Scientist: What is the target, and where does the binder sit?

Colleague: It is an anti-sigma regulatory factor, a Ser/Thr protein kinase from Nonomuraea. The binder, a nanobody, is modelled against a helical surface mixing hydrophobic and polar residues. None of these binders has been made or tested, so structures and outcomes alike are predictions.

Scientist: The target sequence is: MKTLRFRLPDLPQVRQFVEEGARGAGMPEEAIADFVIAVNEVATNAVTHGTTDGQVRLWPDGDEIVVEVHDNGIWKPGPMPGSVGGMGLWVARMLALDLSLRVGDHGSTVVMRFQGKG

The starting binder, our first template, is: EVQLLESGGGLVQAGDSLRLSCAASGRTSSIYIMGWFRQAPGKEREFVAAITWSGRAAYYADSVKGRFTISRDNAKNTVYLQMNSLKPEDTAIYYCAANDDPYLISSWSAEDVDYWGQGTQVTVSS

Folding the sequences together gives this model.
Amino acid sequence: MKTLRFRLPDLPQVRQFVEEGARGAGMPEEAIADFVIAVNEVATNAVTHGTTDGQVRLWPDGDEIVVEVHDNGIWKPGPMPGSVGGMGLWVARMLALDLSLRVGDHGSTVVMRFQGKG
Amino acid sequence: EVQLLESGGGLVQAGDSLRLSCAASGRTSSIYIMGWFRQAPGKEREFVAAITWSGRAAYYADSVKGRFTISRDNAKNTVYLQMNSLKPEDTAIYYCAANDDPYLISSWSAEDVDYWGQGTQVTVSS
């Protein structure tokens, strides 16, 4: 498991962190691009709604890669048209094998699964 | 180092369809997203549609959702914009755009675009 704490200015480092983690876990290069796009959307939302610190975790689970993004703020979807599904994570939902969101008293967690080893 | 070449623009009647193409060349292996912006006379360039390089996800401006479809040719470095039910309000120069940075697709603005094409005119008469 690899972990990175981040704030808004650290988003380039988040992208590099998850790219390196996915490559190290054997994800093919074409899949890594989609993975980075999905994580970037989730991480950006985590730190652009208030003064939220974020944390991203990444680990393999069998042939899949799991990424988890935590924030300690109140999750608010952006002002996006078609907020059915309510979160502004449209692209991440289209790219991930699975996406779940848990909102609690001390923040929110998005968990995504991607195909790892080809 | 990425070059974009648009084609397919023209003059059509309201209600007609057009298909725009954008061929990418150069260092295309670094591309994360491609898409289309448009600029009507006297207005700023506005986002129309974007697609991931894999072709697995697409995002649309509300004004074109349901009428326009962006797609990618798996065998070519080419992205298409199928424009159906065209309206006079769709009249604009359409620019192909690409990024080698995975900036947020749903907020992709003209200031963030890495590569532009030269543009192709679409004119929709009423």
């Amino acid at each position: 498991m690899k972990t990175l704490r981040f704030r808004l200015p650290d988003l380039p480092q988040v992208r590099q962190f998850v790219e390196e983690g996915a490559r190290g876990a054997g994800m093919p290069e074409e899949a890594i691009a989609d993975f980075v796009i999905a994580v970037n959307e989730v991480a950006t939302n985590a730190v652009t709604h208030g003064t939220t610190d974020g944390q991203v975790r990444l680990w393999p689970d069998g042939d899949e890669i799991v990424v988890e993004v935590h924030d300690n703020g109140i999750w608010k979807p952006g002002p996006m048209p078609g907020s059915v599904g309510g979160m502004g994570l449209w692209v991440a939902r289209m790219l991930a094998l699975d996406l779940s969101l848990r909102v609690g008293d001390h923040g929110s967690t998005v968990v995504m699964r991607f195909q790892g080893k080809g | 180092e990425v070059q974009l070449l648009e084609s397919g623009g023209g003059l059509v009647q309201a209600g007609d369809s057009l298909r725009l193409s954008c061929a990418a060349s150069g260092r295309t292996s670094s591309i994360y997203i491609m898409g289309w912006f448009r600029q009507a006379p006297g207005k700023e360039r506005e986002f129309v549609a974007a697609i991931t390089w894999s072709g697995r996800a697409a995002y649309y401006a509300d004004s074109v959702k349901g009428r326009f479809t962006i797609s990618r040719d798996n065998a070519k470095n080419t992205v298409y914009l199928q424009m159906n039910s065209l309206k006079p309000e769709d009249t604009a120069i359409y620019y192909c755009a690409a990024n080698d940075d995975p900036y947020l697709i749903s907020s992709w603005s003209a200031e963030d675009v890495d590569y532009w094409g030269q543009g192709t005119q679409v004119t929709v008469s009423s």

Numbering runs sequentially along each chain, without an antibody scheme. The first change is I105V in the binder's CDR3, where isoleucine rests against target V91. Can it out-bind the template?

Colleague: No, it is predicted to fall short. The variant has no reliable placement, so contacts can't explain why.

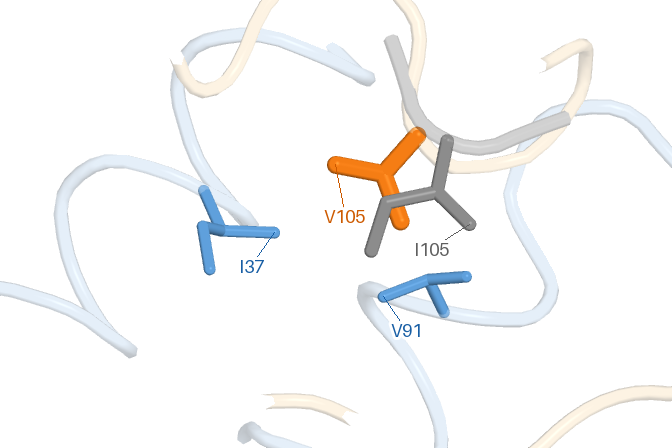
I105V beside target I37 and V91, with the old side chain gray, the new orange and target residues blue. Throughout, dashed lines are the polar contacts of just the one model drawn; the text follows the consensus of the predictions, so the two can differ.

Scientist: Binder Y32 in CDR1 meets target A33 and I37. P102 in CDR3 meets target R15, V36 and I37, and its backbone hydrogen-bonds to N40. What verdict would you give Y32S with P102I?

Colleague: Unfavourable; predicted binding drops sharply. No dependable pose emerges, and neither change can be blamed alone.

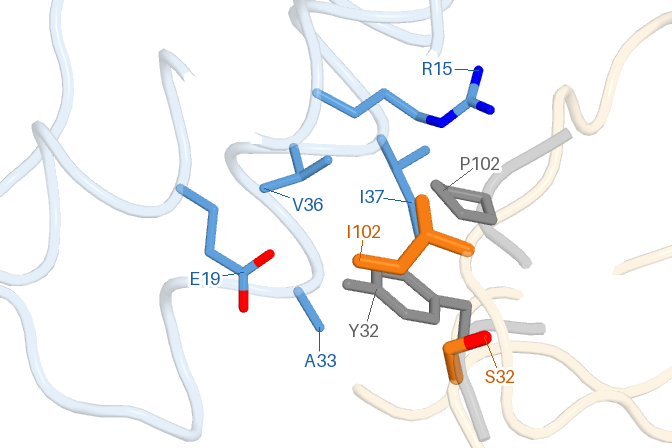
Y32S and P102I with target R15, A33, V36 and I37.

Scientist: In CDR2, A58's backbone hydrogen-bonds to target W90, while CDR3's L104 lies against target E41. Tell me whether A58T with L104Q affects binding.

Colleague: It seems to: modelled binding improves, making this the template. T58 only grazes target W90 and M94. Q104 contacts E41 and T44 and hydrogen-bonds to E41's backbone, and binder I105 gains a backbone bond to E41. An amide probably suits this polar patch, though its effect isn't isolated.

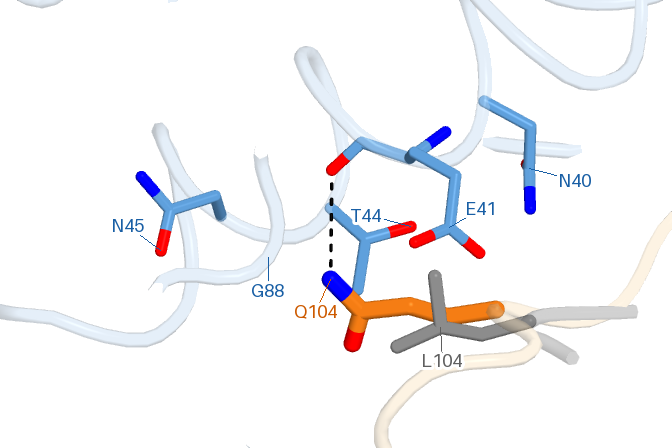
L104Q among target N40, E41, T44 and N45.

Scientist: CDR3's Y103 just brushes target N40 and E41. Does Y103V make the binder bind better?

Colleague: Yes, predicted binding goes up, and the change stays. Valine's contacts are equally faint, so they don't explain the gain.

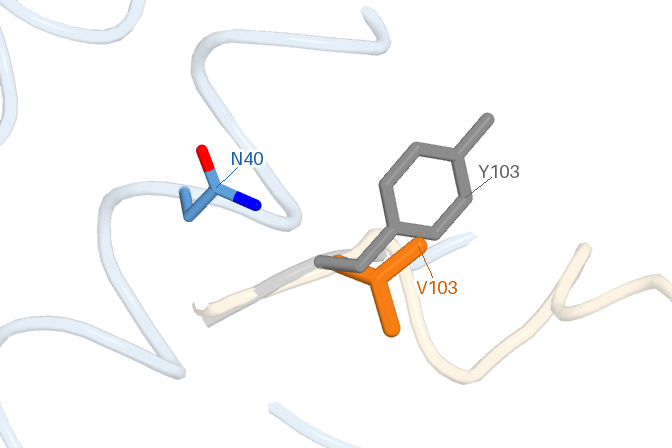
Y103V beside target N40.

Scientist: CDR3's S106 hydrogen-bonds to target E41. Is the effect of S106E on affinity positive, negative, or null?

Colleague: Negative, as computed. Glutamate hydrogen-bonds to the backbone of target G88, W90 and V91, but sits near E41. Binder T58 loses its backbone bond to W90, and binder Y59 its contact with V91. These losses and repulsion between the acids likely outweigh the new bonds.

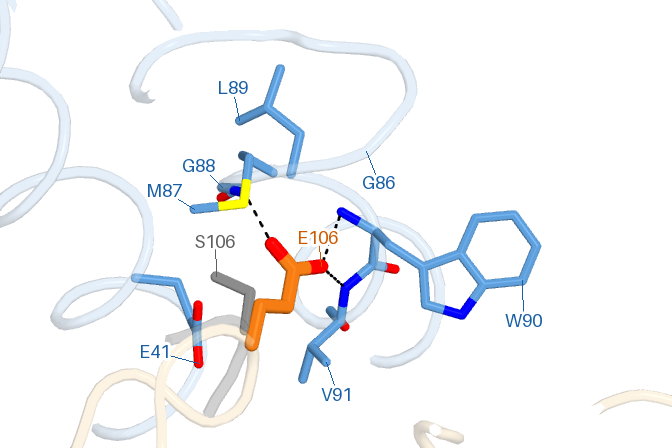
S106E with target E41, G88, W90 and V91.

Scientist: CDR1's I33 skims target I37, and the template's S106 bonds to E41. Can I33V with S106N out-bind it?

Colleague: No, it is predicted to fall far short. V33 has no lasting contact, and N106 hardly reaches target E41 and G88. Binder Y59 loses V91, and binder I105 its bond to E41. Disrupted bonding around E41 may be responsible, but I33V could contribute.

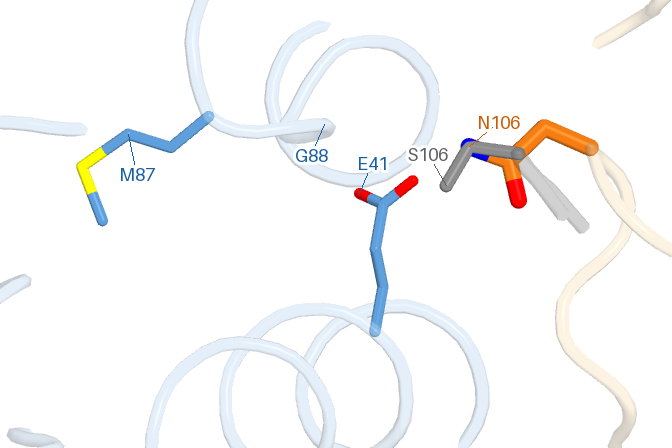
S106N near target E41, M87 and G88.

Scientist: Binder Y32 leans on target A33 and I37. What is your verdict on Y32P?

Colleague: Unfavourable; expected binding goes down. Proline keeps only a glancing contact with I37, probably leaving too little hydrophobic packing.

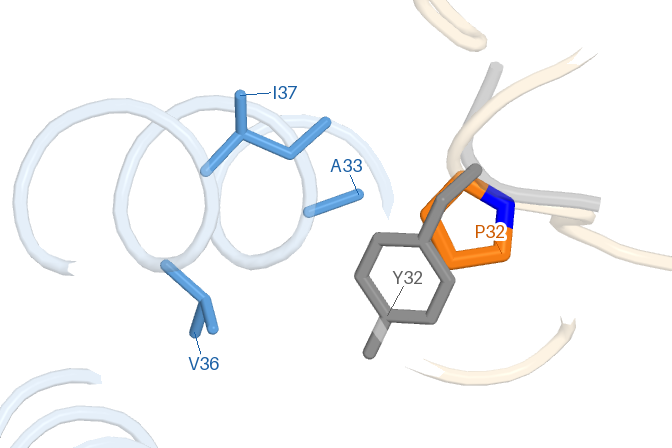
Y32P with target A33, V36 and I37.

Scientist: Binder V103 lightly touches target N40 and E41. Tell me whether V103N affects binding.

Colleague: It seems to: predicted binding weakens, although the contacts stay much the same. Perhaps valine's branching shapes the loop better than asparagine or tyrosine does.

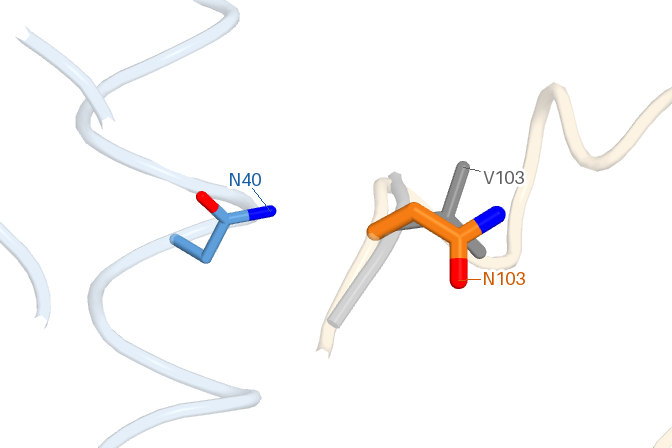
V103N beside target N40.

Scientist: Binder P102 now rests on target R15, while binder I105 touches V91 and bonds through its backbone to E41. Does P102Y with I105V improve binding?

Colleague: Yes, modelled binding rises, and both enter the template. Y102 spans target R15, V36 and I37, and V105 keeps isoleucine's contacts. Binder V103 gains a backbone bond to N40, while binder Y32 loses A33. The broad ring plausibly helps, since I105V alone fared worse, though on an earlier template.

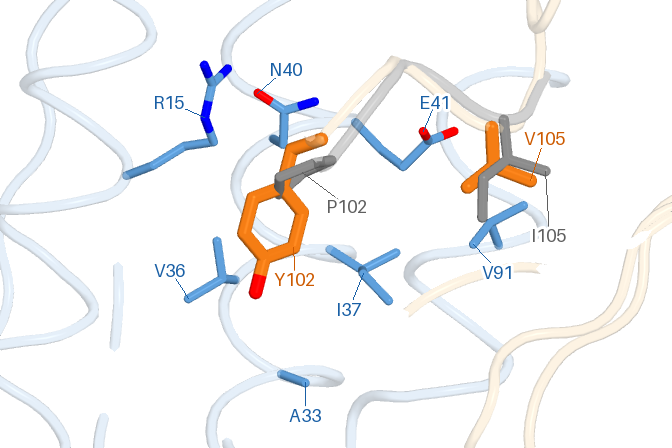
P102Y and I105V with target R15, V36, I37, E41 and V91.

Scientist: In CDR2, A57 sits against target M94 and L95, and Y59 against target M87 and V91. Is the effect of A57S with Y59M positive, negative, or null?

Colleague: Strongly negative for predicted affinity. S57 makes only faint contact with target W90, V91, M94 and L95, while M59 trades tyrosine's partners for W90. Looser packing on this hydrophobic patch is the likely cause, and either change could contribute.

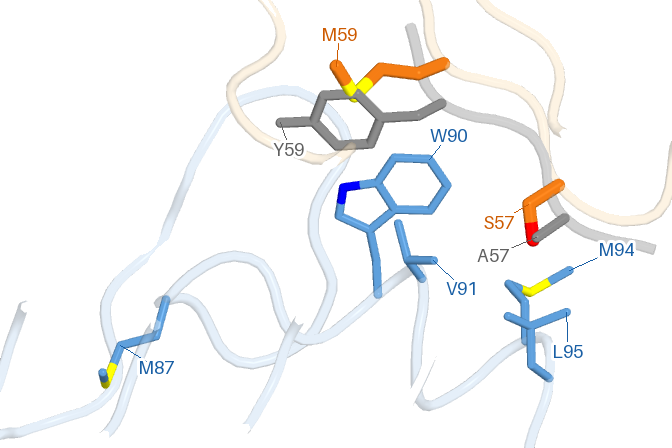
A57S and Y59M with target M87, W90, V91, M94 and L95.

Scientist: The template's Y32 lies against target I37. Can the Y32I variant out-bind the template?

Colleague: Yes, it is predicted to, so the change is carried forward. Isoleucine touches the same residue; a branched hydrophobic side chain may simply fit it better.

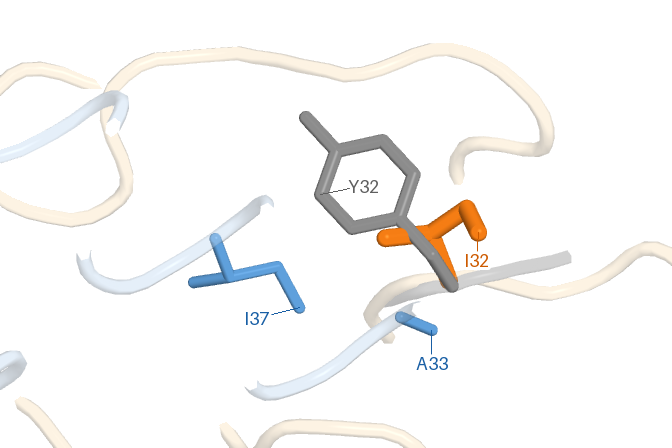
Y32I beside target A33 and I37.

Scientist: In CDR2, R56 now only grazes target D34, M94 and L95, while A57 nestles against M94 and L95. What verdict would you give R56M with A57P?

Colleague: Unfavourable; computed binding falls a long way. M56 brushes D34 and P57 retains only L95, although binder T52 gains a hydrogen bond to D34 and binder S106 a contact with W90. Losing the positive charge or constraining the backbone could each be costly.

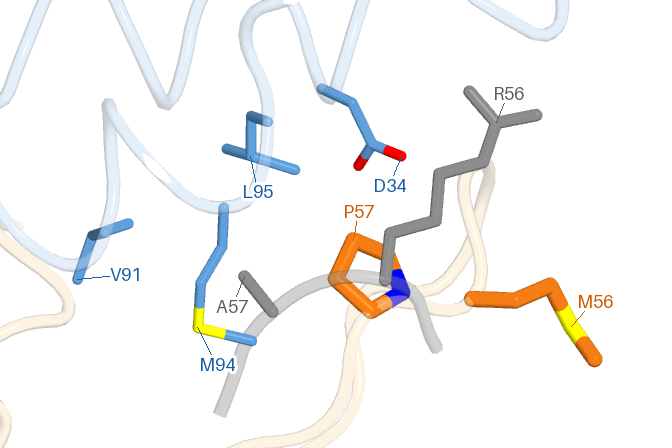
R56M and A57P with target D34, V91, M94 and L95.

Scientist: Binder Y102 covers target R15, V36 and I37, and binder V103 skims N40 and E41. Tell me whether Y102V with V103N affects binding.

Colleague: It seems to: predicted binding drops steeply, with no trustworthy pose. V103N already hurts alone, and removing the ring may compound that.

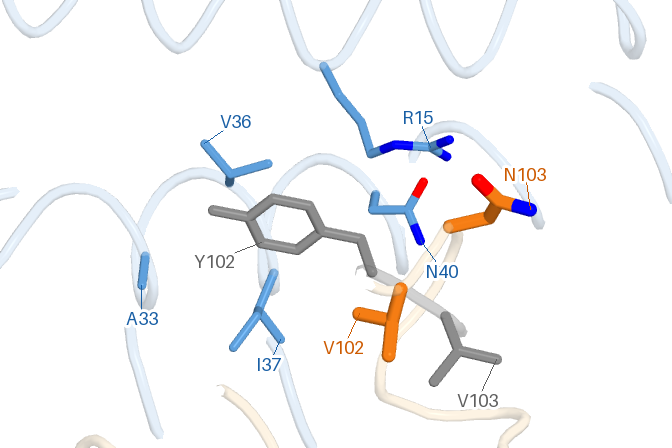
Y102V and V103N laid onto the template's pose, with target R15, V36, I37 and N40.

Scientist: The next step is A57F, where the binder's alanine meets target M94 and L95. Does it improve binding?

Colleague: No, modelled binding weakens greatly. Phenylalanine lies against target W90, V91 and M94. Binder Y59 and S106 pick up M87, but Y59 loses V91 and binder Q104 loses its hold on E41. The bulk probably pushes the binder out of position.

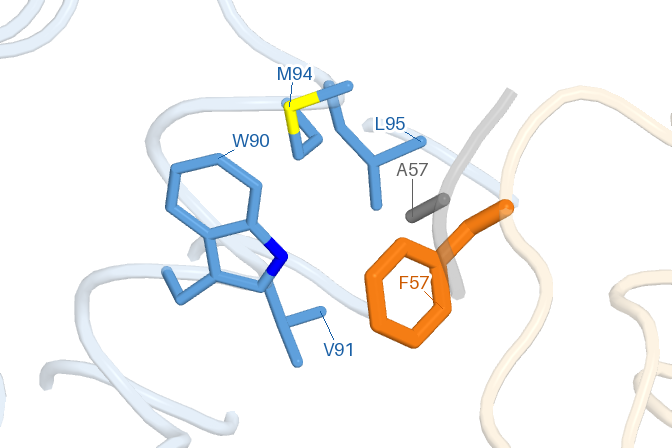
A57F among target W90, V91, M94 and L95.

Scientist: CDR2's Y59 rests on target V91, and binder V103 brushes N40 and E41. Is the effect of Y59H with V103Y positive, negative, or null?

Colleague: Negative; it is expected to bind far worse. H59 makes no stable contact, and Y103 remains peripheral. Lost packing on V91 likely adds to the cost of undoing Y103V.

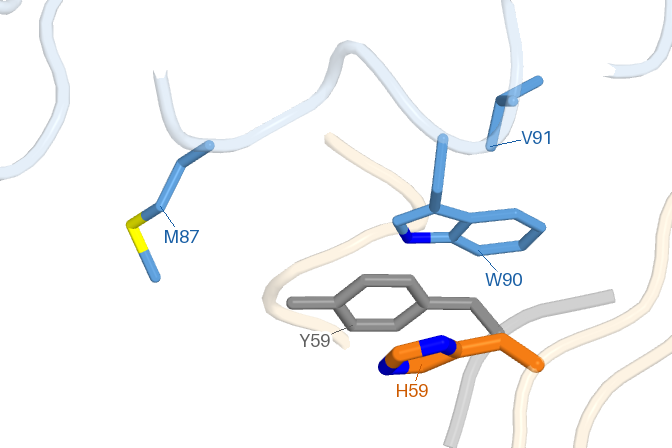
Y59H near target M87, W90 and V91.

Scientist: Binder Y102 spans target R15, V36 and I37. Binder Q104 touches E41 and T44, bonding to N45 and E41's backbone. Can Y102I with Q104S out-bind the template?

Colleague: No, it is predicted to fall short. I102 keeps tyrosine's partners and adds N40. S104 hydrogen-bonds to E41 but loses T44 and N45. Serine may be too short, though the two effects aren't separated.

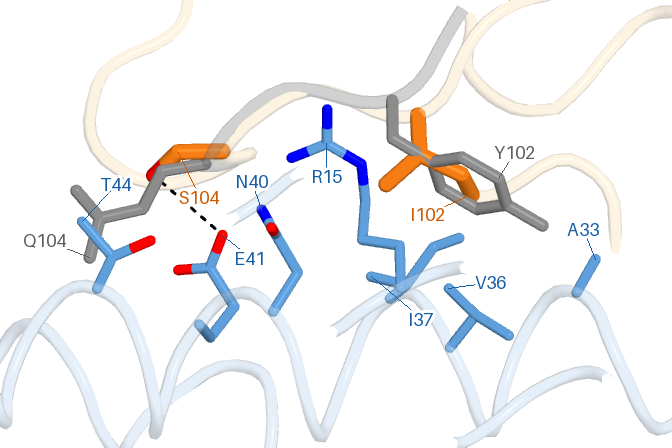
Y102I and Q104S with target R15, V36, I37, N40, E41 and T44.

Scientist: The template's Y102 has those same partners, and its V105 touches target V91 with a backbone bond to E41. What is your verdict on Y102R with V105L?

Colleague: Unfavourable; computed binding is far weaker. L105 preserves valine's contacts, but R102 reaches only R15 and V36, and binder I32 also loses I37. Uncovering I37 and placing a positive charge beside R15 are plausible causes, though leucine may contribute.

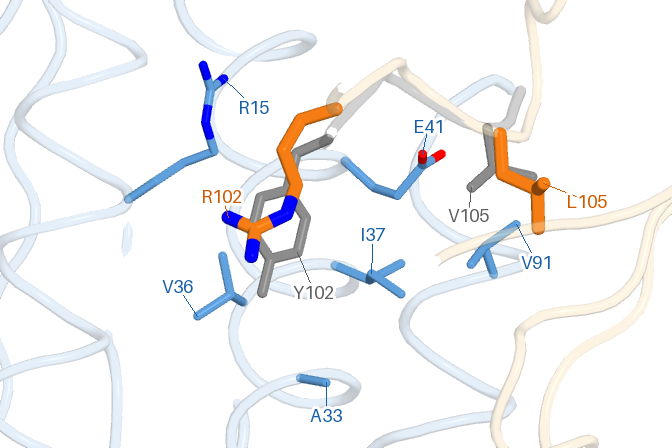
Y102R and V105L with target R15, V36, I37, E41 and V91.

Scientist: Which design comes out best?

Colleague: The one carrying Y32I, A58T, P102Y, Y103V, L104Q and I105V. It is predicted to bind far better than the start, with a confidently modelled interface.

Its sequence is: EVQLLESGGGLVQAGDSLRLSCAASGRTSSIIIMGWFRQAPGKEREFVAAITWSGRATYYADSVKGRFTISRDNAKNTVYLQMNSLKPEDTAIYYCAANDDYVQVSSWSAEDVDYWGQGTQVTVSS

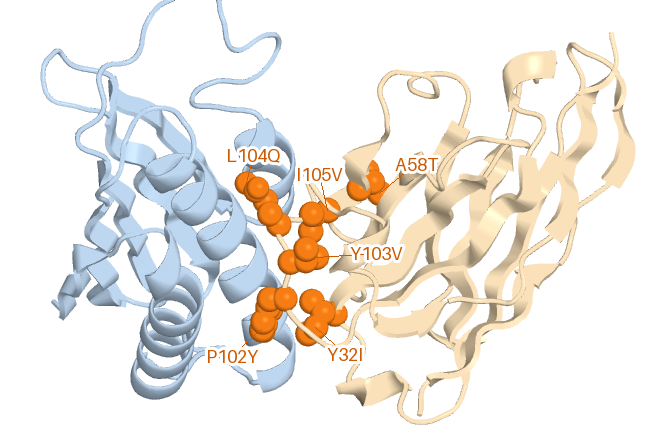
The final complex, with the target pale blue, the binder pale orange and the changed side chains as orange spheres.

Scientist: What does this target want from a binder?

Colleague: The predictions favour hydrophobic cover on two patches. Target I37 is met by binder I32, T52 and Y102, whose ring also reaches R15 and V36. Target V91 is met by binder Y59 and V105, with the small A57 against nearby M94 and L95.

They also favour neutral hydrogen-bonding partners for the target's acids: binder S54 for D34, and Q104, S106 and the V105 backbone for E41. At binder position 103, valine does best of those tried, despite little contact.

On the binder, they argue against bulk at 57, proline at 32 and an acid at 106. Less certainly, because the evidence comes from paired changes, they discourage replacing Y59, shortening Q104 or putting arginine at 102.